# Fitting a minibinder to a TIGR02453 family protein

A surface of arginine-rich loops poses a mixed chemical problem. Each arginine offers a positive tip that can pair with a carboxylate and a hydrocarbon stem that can lie against nonpolar groups, while burying its charge without a partner is costly. The target here, a TIGR02453 family protein from the Terrabacteria group, presented such a surface, interspersed with aromatic rings, to a ranked series of 92-residue minibinders. All structures and effects on binding were computed, not measured.

Target sequence: MSRFEGFDAQVPEWFVGLEADNSKTYFDAHRPYYERAVRGQLTALLADLSEELGGETKIFRQNRDVRFSVDKSPYKTQTYGILSGSTLTPAGLYVGISADGLTAGGGYWRMERDQLERYRSAVADDERGADLAARTAEVEAAGLEQWGESLATAPRGYPRDHPRIEMLRRKSVTFGRRLPVGDGIGATEGRTFVAGTWTSSAPVLHWLDTHVGPTTAPPRRR

Starting binder: MIIQYRVDDIEKFKEKLLKVDFDVVFDGNDITISVDDSDLDGSYEILGEYDPETKILVADLGNKTNLHQREIFELANNFAEEFGIKIVDPLE

The two are predicted to dock like this:
């Protein structure tokens, strides 16, 4: 049976409070709500989606890695996880909750050297590149936004006026959307939003899985 | 995750590394940075190989199973800013 009960209206307020006082003392004092209503519900949501779509779930910890950061705030202002190896894609599918609401998305968040070689070669090919452009338009028409970083200029070996130059400049290919919490997100609404977003991203995921695929670079050591 | 950094002044970079609270080992052109954090699933190593002819440091940040790939990339960017070096495209 479904484990996910929804996100209540106070979830954004919890994150706003953490943003205003991002400290261990504050987090520890407000941890019971986080465990029950934030992390607990996200864990339940991923478990329900895993039952529907297959794959393995992972929830990332709330602590930030601040070791090389000027900003030493110890806690993330969002809580998120992934579903990996679903029937939609071997890749990871993202879901997160923050003051801004429930976010879902999919794609290749950072391509390694070999993946980027395959990606740029495929985008530069007229048939495969036009196919990705069409799939991108389909995904955007379904209400998803493209996220991620790009190079500031054309990649080496490609002209600045290439017809698909914006796609060639991409370092990642990811799509998603967000649902505000508002008066609360019910169990059915939340599950449907996330599964629907992931399903809507499938045309681009299939292109990526076909033409790019996972990195095959060996570990450098160990 | 493998990141390539351009390090124009390797001696200045080494000096900066020695001033922070890390265990750093230099062995020729190899640089090992050992980081220990009980809040982040214990210790890990950043393994760097510097080529003085190209001025490229190839750094293996490892697999950080407690972090999403976008967070590992943020870590890589923060490292660049902290030590005054620049990430370069891996196909350049």
């Amino acid at each position: 049976m479904s484990r996910f009960e929804g996100f209540d209206a106070q979830v954004p307020e919890w994150f706003v409070g953490l943003e205003a006082d991002n400290s261990k003392t504050y987090f520890d004092a407000h941890r019971p709500y986080y465990e029950r209503a934030v992390r607990g519900q996200l864990t339940a949501l991923l478990a329900d989606l895993s039952e529907e779509l297959g794959g393995e779930t992972k929830i990332f910890r709330q602590n930030r890695d601040v070791r090389f950061s000027v900003d030493k705030s110890p806690y993330k202002t969002q809580t998120y996880g992934i579903l990996s190896g679903s029937t939609l894609t071997p890749a990871g599918l993202y879901v997160g909750i923050s003051a801004d609401g429930l976010t879902a998305g999919g794609g290749y968040w950072r391509m390694e050297r070999d993946q980027l070689e395959r990606y740029r070669s495929a985008v530069a090919d007229d048939e495969r590149g036009a196919d990705l452009a069409a799939r991108t338009a389909e995904v955007e028409a379904a209400g998803l936004e493209q996220w991620g970083e790009s190079l500031a200029t054309a990649p080496r070996g490609y002209p600045r006026d290439h017809p698909r130059i914006e796609m060639l400049r991409r370092k990642s290919v990811t799509f998603g959307r967000r649902l505000p919490v508002g008066d609360g997100i019910g169990a059915t609404e939340g599950r449907t939003f996330v599964a629907g977003t992931w399903t809507s991203s499938a045309p681009v995921l299939h292109w990526l899985d076909t033409h790019v695929g996972p990195t095959t670079a060996p570990p450098r050591r160990r | 995750m493998i990141i390539q950094y351009r390090v124009d002044d390797i001696e200045k970079f080494k000096e900066k590394l020695l001033k922070v609270d890390f265990d750093v080992v230099f062995d020729g052109n190899d640089i090992t940075i050992s980081v220990d954090d009980s809040d982040l699933d214990g210790s890990y190593e950043i393994l760097g190989e510097y080529d003085p002819e190209t001025k490229i440091l190839v750094a293996d940040l490892g697999n950080k199973t407690n972090l999403h790939q976008r967070e590992i990339f943020e870590l890589a960017n923060n490292f660049a800013e902290e030590f005054g070096i620049k990430i370069v495209d891996p196909l350049e």

Each step altered the parent sequence, meaning the best design up to that point, and was judged against it. All changes were made in the binder.

## The binder's tail and the target's aromatic patch

Step 1 tried aspartate in place of Leu91, and predicted binding dropped. In the binder's C-terminal tail, the leucine had rested against target Arg113, Leu116, Glu117 and Arg120. The variant could not be placed reliably, so it was unclear whether a carboxylate found any partner in this background. Leucine stayed.

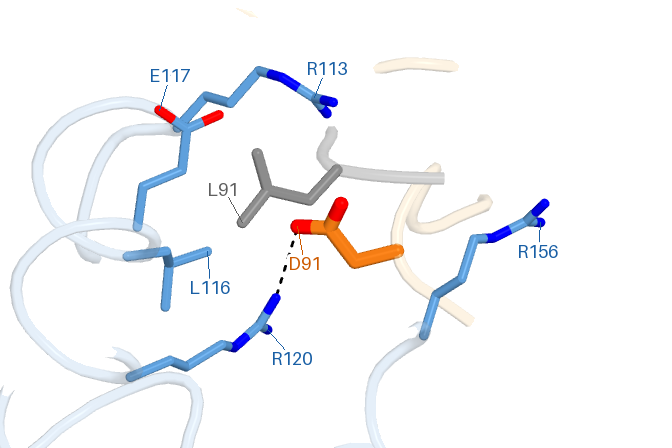
Aspartate (orange) in place of Leu91 (gray), with target Arg113, Leu116, Glu117, Arg120 and Arg156 in blue. In every panel, a dashed line is a polar contact in that particular model; only those that persist from model to model count as bonds in the text.

In step 2, serine in place of His68 was read as a probable large loss in predicted affinity. This binder loop histidine had lain among target Phe60, Tyr80 and Trp109. No trustworthy complex emerged, but serine was plausibly too small to span an aromatic patch that suited a flat ring. The change was discarded.

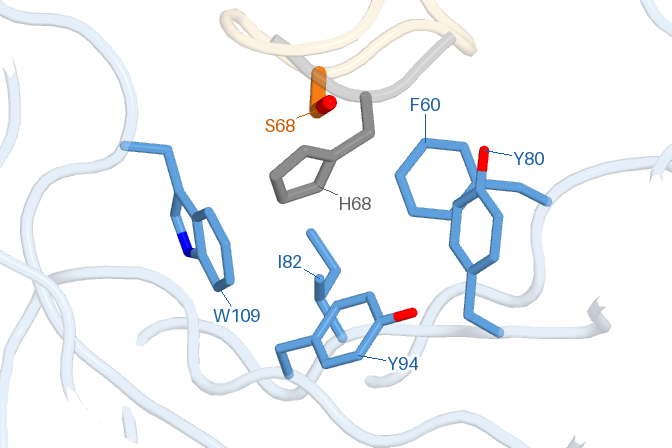
Serine in place of His68, overlaid on the parent's pose, with target Phe60, Tyr80, Ile82, Tyr94 and Trp109.

## The binder's strands and second helix

Glutamine in place of Asp37, applied in step 3, yielded a binder predicted to be looser, and was not kept. The aspartate, on the third strand, had touched target Arg67. Removing a negative charge beside an arginine may have cost some attraction, although the variant gave no dependable structure to confirm this.

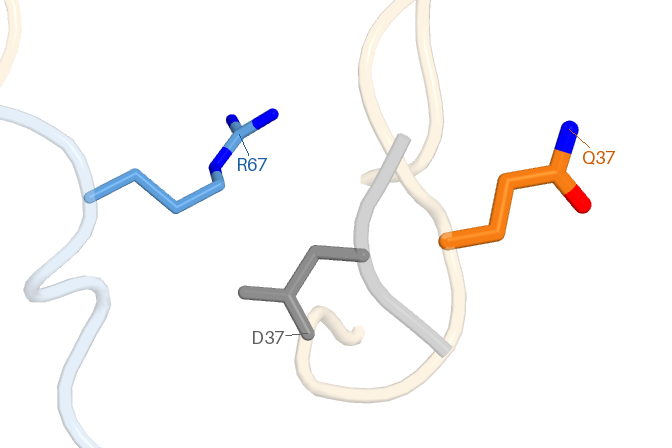
Glutamine in place of Asp37, beside target Arg67.

Step 4 combined aspartate in place of Val58, tryptophan in place of Glu71 and glutamate in place of Pro90; calculations indicated that the set strongly disfavored complex formation. Val58 had contacted target Arg220, and Pro90 target Arg113 and Leu116. Glu71, on the second helix, had formed a salt bridge with target Lys76, impossible for tryptophan, and a hydrogen bond with target Tyr80. The variant's position was uncertain and no single change could be blamed. All were set aside.

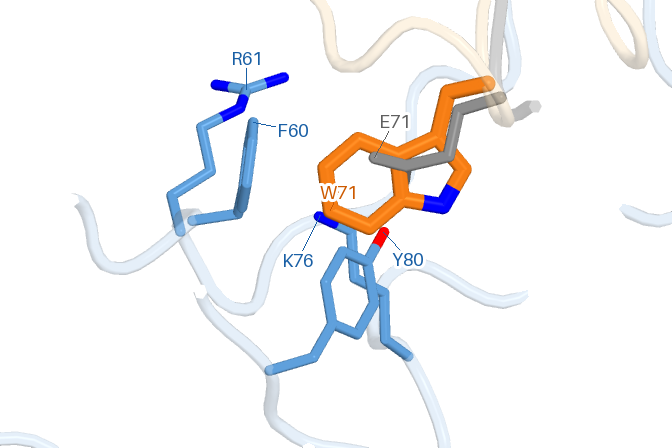
Tryptophan in place of Glu71, overlaid on the parent's pose, with target Phe60, Arg61, Lys76 and Tyr80.

In step 5, histidine in place of Gln69 pushed computed binding sharply downward. The glutamine, early in the second helix, had only grazed target Trp109 and Arg110, and the variant settled into no clear arrangement. These contacts did not explain so large an effect. The parent sequence stood.

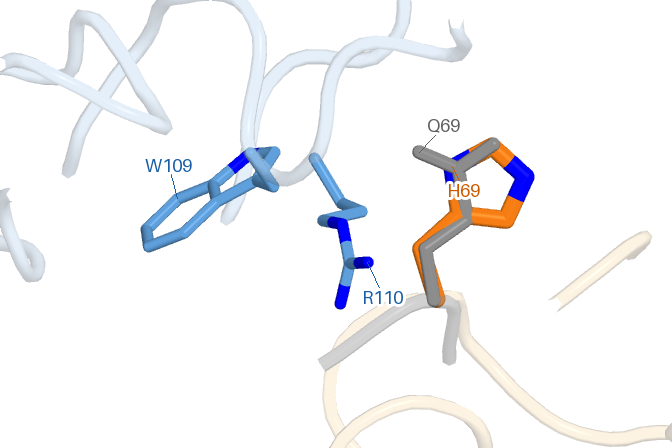
Histidine in place of Gln69, near target Trp109 and Arg110.

Modeling of step 6 suggested that leucine in place of Glu82, with valine in place of Asp89, greatly loosened binding. Glu82, on the second helix, had merely brushed target Phe68, whereas Asp89 in the tail had paired with target Arg120 and touched target Leu151. Losing that salt bridge was one possible cause, but the changes were not separated and the geometry was unresolved. Neither was retained.

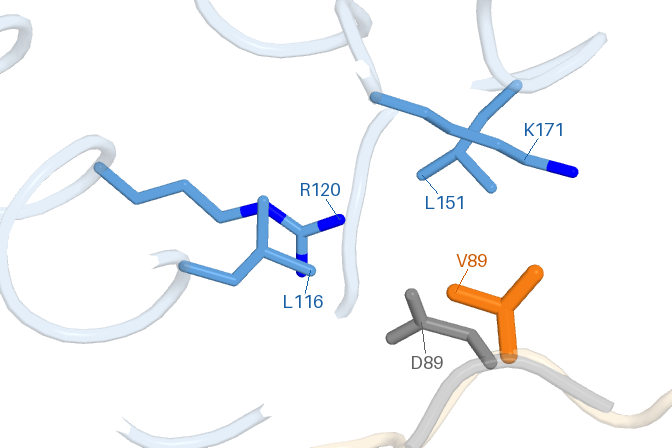
Valine in place of Asp89, overlaid on the parent's pose, with target Leu116, Arg120, Leu151 and Lys171.

Step 7 tried histidine in place of Leu67 and methionine in place of Phe79; predicted binding fell steeply. The loop leucine had lightly touched target Phe60 and Asp65, and the helical phenylalanine had met target Phe68. Trading a ring-to-ring contact for a flexible chain may have contributed, though the histidine could also have been responsible. The pair gave no reliable complex and was dropped.

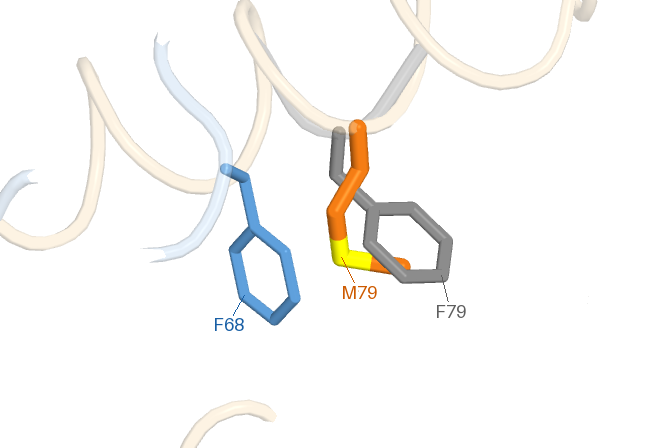
Methionine in place of Phe79, overlaid on the parent's pose, with target Phe68.

For step 8, isoleucine in place of Phe73, the computed verdict was a probable gain in affinity. Both side chains reached from the second helix to target Arg110, so the contacts alone did not explain the difference. The smaller, branched group may have fitted the arginine's stem more comfortably. Ile73 entered the parent sequence.

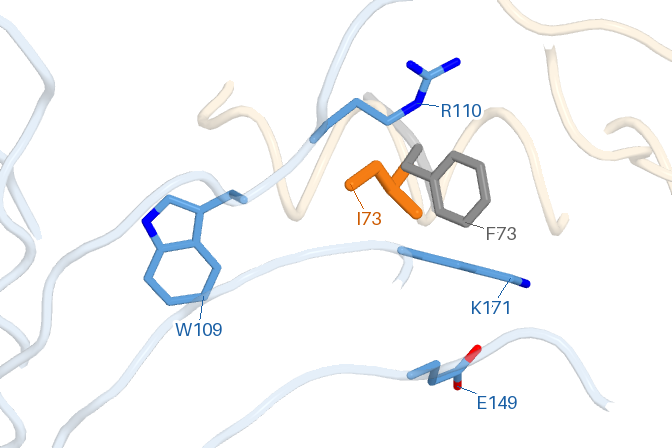
Isoleucine in place of Phe73, with target Trp109, Arg110, Glu149 and Lys171.

## The target's arginine-bearing loops and helix

Step 9 applied isoleucine in place of Gly42, leucine in place of Arg70 and aspartate in place of Leu91, yielding a binder predicted to be tighter. On the fourth strand, where glycine had made no steady contact, Ile42 lay against target Arg61 and Asp65. Leu70 kept the arginine's contact with target Trp109 but gave up its hydrogen bond and packing with target Tyr94. Asp91 exchanged leucine's broader packing for salt bridges to target Arg113 and Arg120, and its backbone hydrogen-bonded to that of target Arg156.

Other contacts shifted too. Binder Asp30, Leu40 and Asp41 gained contacts with target Arg222, Asn63 and Arg61, respectively, while binder His68 left target Trp109, and binder Ile2 and Thr65 lost backbone hydrogen bonds. All three changes were carried forward, with the credit shared. Because Asp91 alone had fared worse in step 1, either its value depended on its surroundings or its companions outweighed its cost.

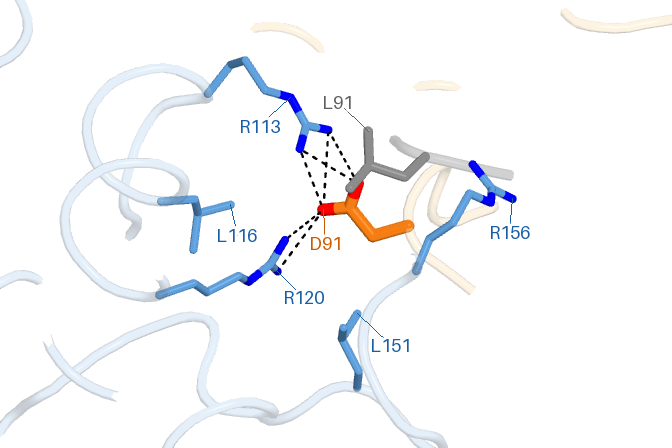
Aspartate in place of Leu91, with the earlier binder overlaid on the variant's pose, near target Arg113, Leu116, Arg120, Leu151 and Arg156.

In step 10, calculations indicated that arginine in place of Met1, with tyrosine in place of Glu92, strongly disfavored the complex. Methionine had rested on target Arg110; the new arginine paired with target Glu112 but brought a like charge close to Arg110. At the other terminus, Glu92 had hydrogen-bonded to the backbone of target Ala152 and Thr153 and, through its own backbone, to target Arg156. Tyrosine left that loop for target Arg110. Repulsion, lost anchoring or both could have explained the result, and neither change was kept.

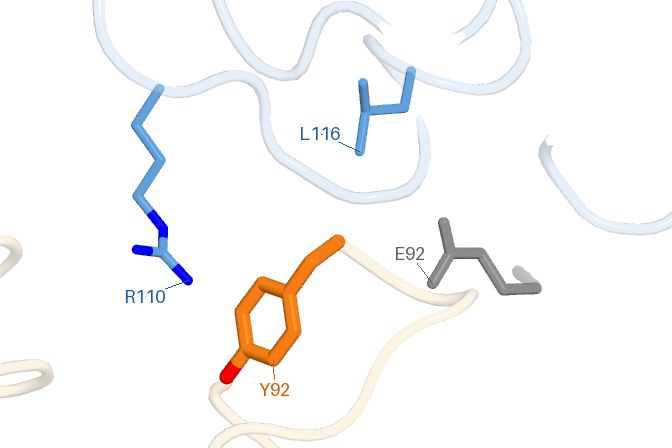
Tyrosine in place of Glu92, with the earlier binder overlaid on the variant's pose, near target Arg110 and Leu116.

Tryptophan in place of Leu40, in step 11, moved predicted binding downward. This loop position kept its backbone hydrogen bond to target Arg61 and its contact with target Asn63, but lost target Asp65. Elsewhere, binder Glu82 lost a salt bridge to target Lys72. The bulky indole apparently fitted the loop less well, and leucine remained.

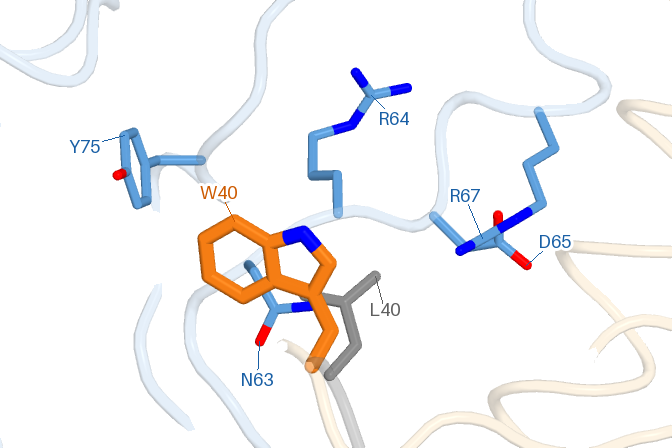
Tryptophan in place of Leu40, with target Asn63, Arg64, Asp65, Arg67 and Tyr75.

The modeled complex in step 12 suggested that leucine in place of Glu71 loosened binding greatly. In this parent sequence, the glutamate touched target Phe60 and formed a salt bridge with target Arg61. Leucine preserved only the Phe60 contact, and binder Asp41 and Ile42 also lost hold of Arg61. The carboxylate therefore seemed to position that arginine for other partners as well as offsetting its charge. Glutamate was retained.

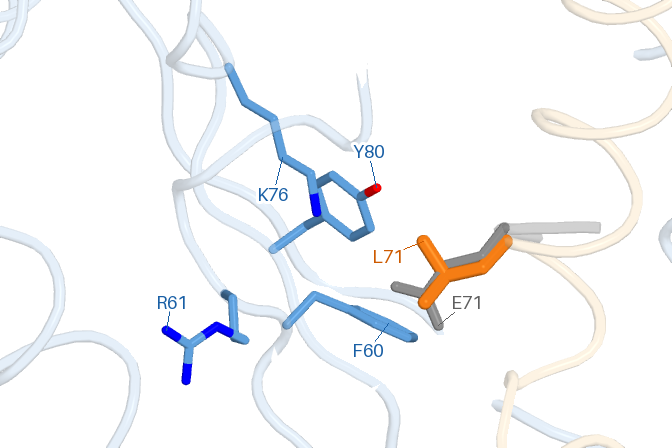
Leucine in place of Glu71, with target Phe60, Arg61, Lys76 and Tyr80.

## Around target Arg67 and Phe68

Step 13 tried phenylalanine in place of Glu82, and modeled binding rose. The glutamate had by now been touching target Phe68 and pairing with target Lys72; the new ring lay against target Phe68 and Ser69. Aromatic packing appeared to outweigh the loss of both that salt bridge and binder Asp41's backbone hydrogen bond to target Arg61. The leucine of step 6 offered no clean comparison, having come with another change. Phe82 was adopted.

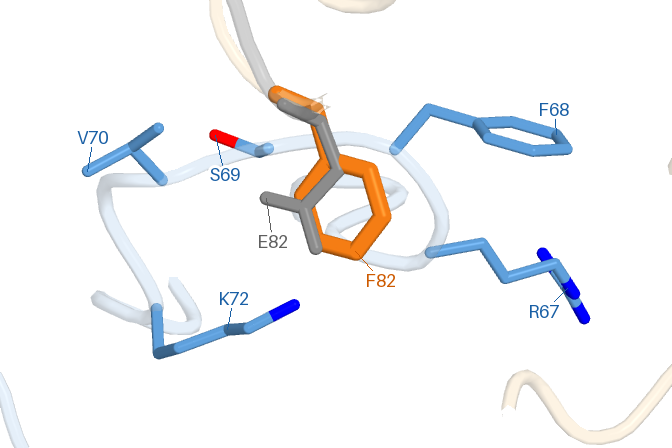
Phenylalanine in place of Glu82, with target Arg67, Phe68, Ser69, Val70 and Lys72.

In step 14, aspartate in place of Ile2 and phenylalanine in place of Val35 were read as a probable large loss in computed affinity. Both strand positions kept their target partners, Arg220 and Arg67 respectively, and Asp2 even added a salt bridge. However, binder Asp37, Leu40 and Ile73 lost packing with target Arg67, Asp65 and Trp109, respectively. The new charge or the added bulk may have disturbed the wider fit. Both changes were rejected.

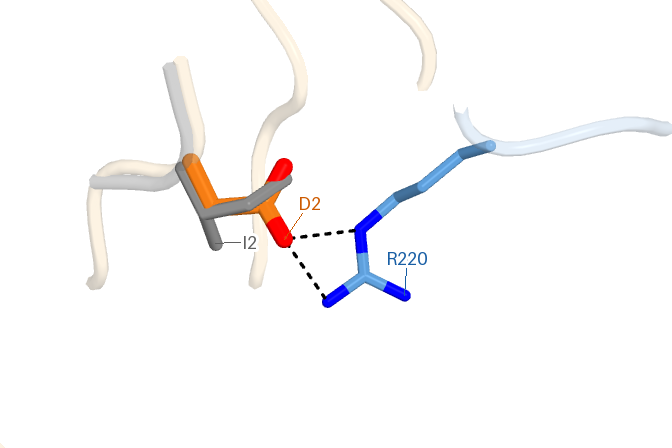
Aspartate in place of Ile2, beside target Arg220.

Alanine in place of both Phe22 and Gln69, applied in step 15, gave a binder expected to hold more tightly. The loop phenylalanine had contacted target Phe68, and the glutamine had come to hydrogen-bond with the backbone of target Arg110. Neither alanine made a lasting contact. Instead, binder Leu17 reached target Phe68, while binder Val20 and Asp21 engaged target Arg67. Removing the large ring may have let its neighbors approach, although neither alanine was tested alone. Both joined the parent sequence.

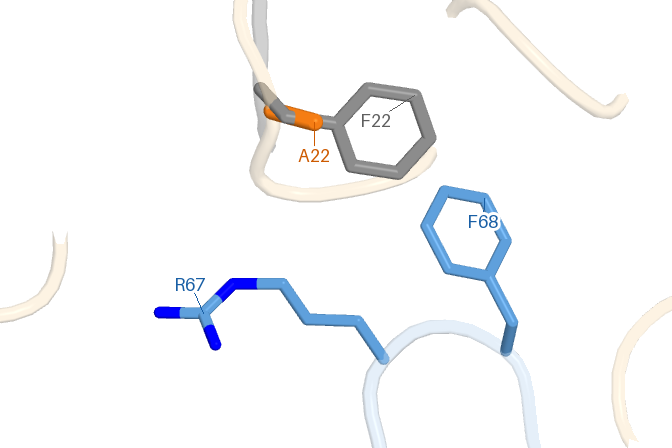
Alanine in place of Phe22, near target Arg67 and Phe68.

For step 16, calculations indicated that tryptophan in place of Leu17, with aspartate in place of Pro90, strongly disfavored association. On the first helix, tryptophan still touched target Phe68, but binder Ile33 no longer did. Asp90 gained a salt bridge to target Arg113 and lost proline's backbone hydrogen bond to target Arg156. Crowding around the ring and a less constrained tail were both plausible causes. Neither change was carried forward.

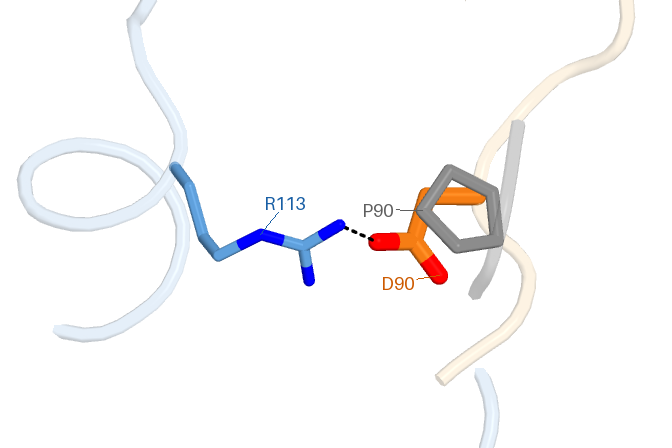
Aspartate in place of Pro90, beside target Arg113.

## The whole interface

The best design was that of step 15, which carried Ala22, Ile42, Ala69, Leu70, Ile73, Phe82 and Asp91. It ranked far above the start in predicted binding, and its interface was modeled with confidence.

Final binder: MIIQYRVDDIEKFKEKLLKVDADVVFDGNDITISVDDSDLDISYEILGEYDPETKILVADLGNKTNLHALEIIELANNFAEFFGIKIVDPDE

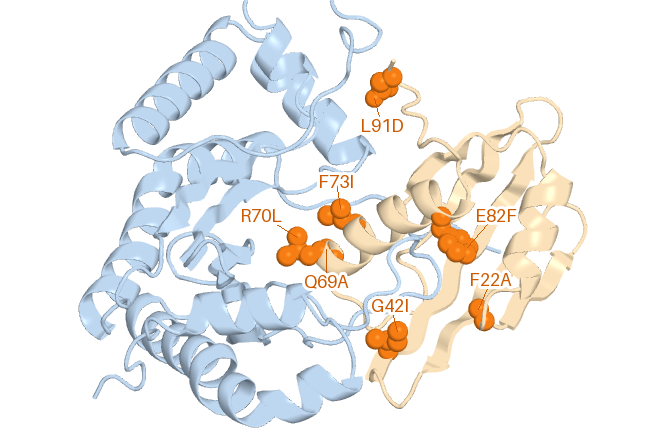
The final complex, with the target pale blue, the binder pale orange and side chains that differ from the start as orange spheres.

The predictions favored a nonpolar enclosure for target Phe68, built from binder Leu17, Val20, Ile33, Leu75, Phe79, Phe82 and Phe83. Near target Phe60, they favored histidine over serine at binder position 68 and a carboxylate at 71, paired with target Arg61. Single changes also supported aspartate at binder position 37, facing target Arg67, and medium-sized aliphatic side chains at 40 and 73. Nonpolar Ile42 and Leu70, acidic Asp91 and the small residues at 22 and 69 were supported only in combination. The preferred binder tail, Asp89 through Glu92, paired with target Arg113 and Arg120 while hydrogen-bonding to the target loop from Ala152 to Arg156.

The predictions argued against neutralizing binder Asp37 or Glu71, and against tryptophan at 40 or histidine at 69. More tentatively, since the changes came in groups, they discouraged bulky rings at binder positions 17 and 35, a positive charge beside target Arg110, and replacement of binder Phe79, Asp89, Pro90 or Glu92. An added salt bridge was not enough on this basic surface: several variants gained one, lost neighboring packing or hydrogen bonds, and ranked far below their parent.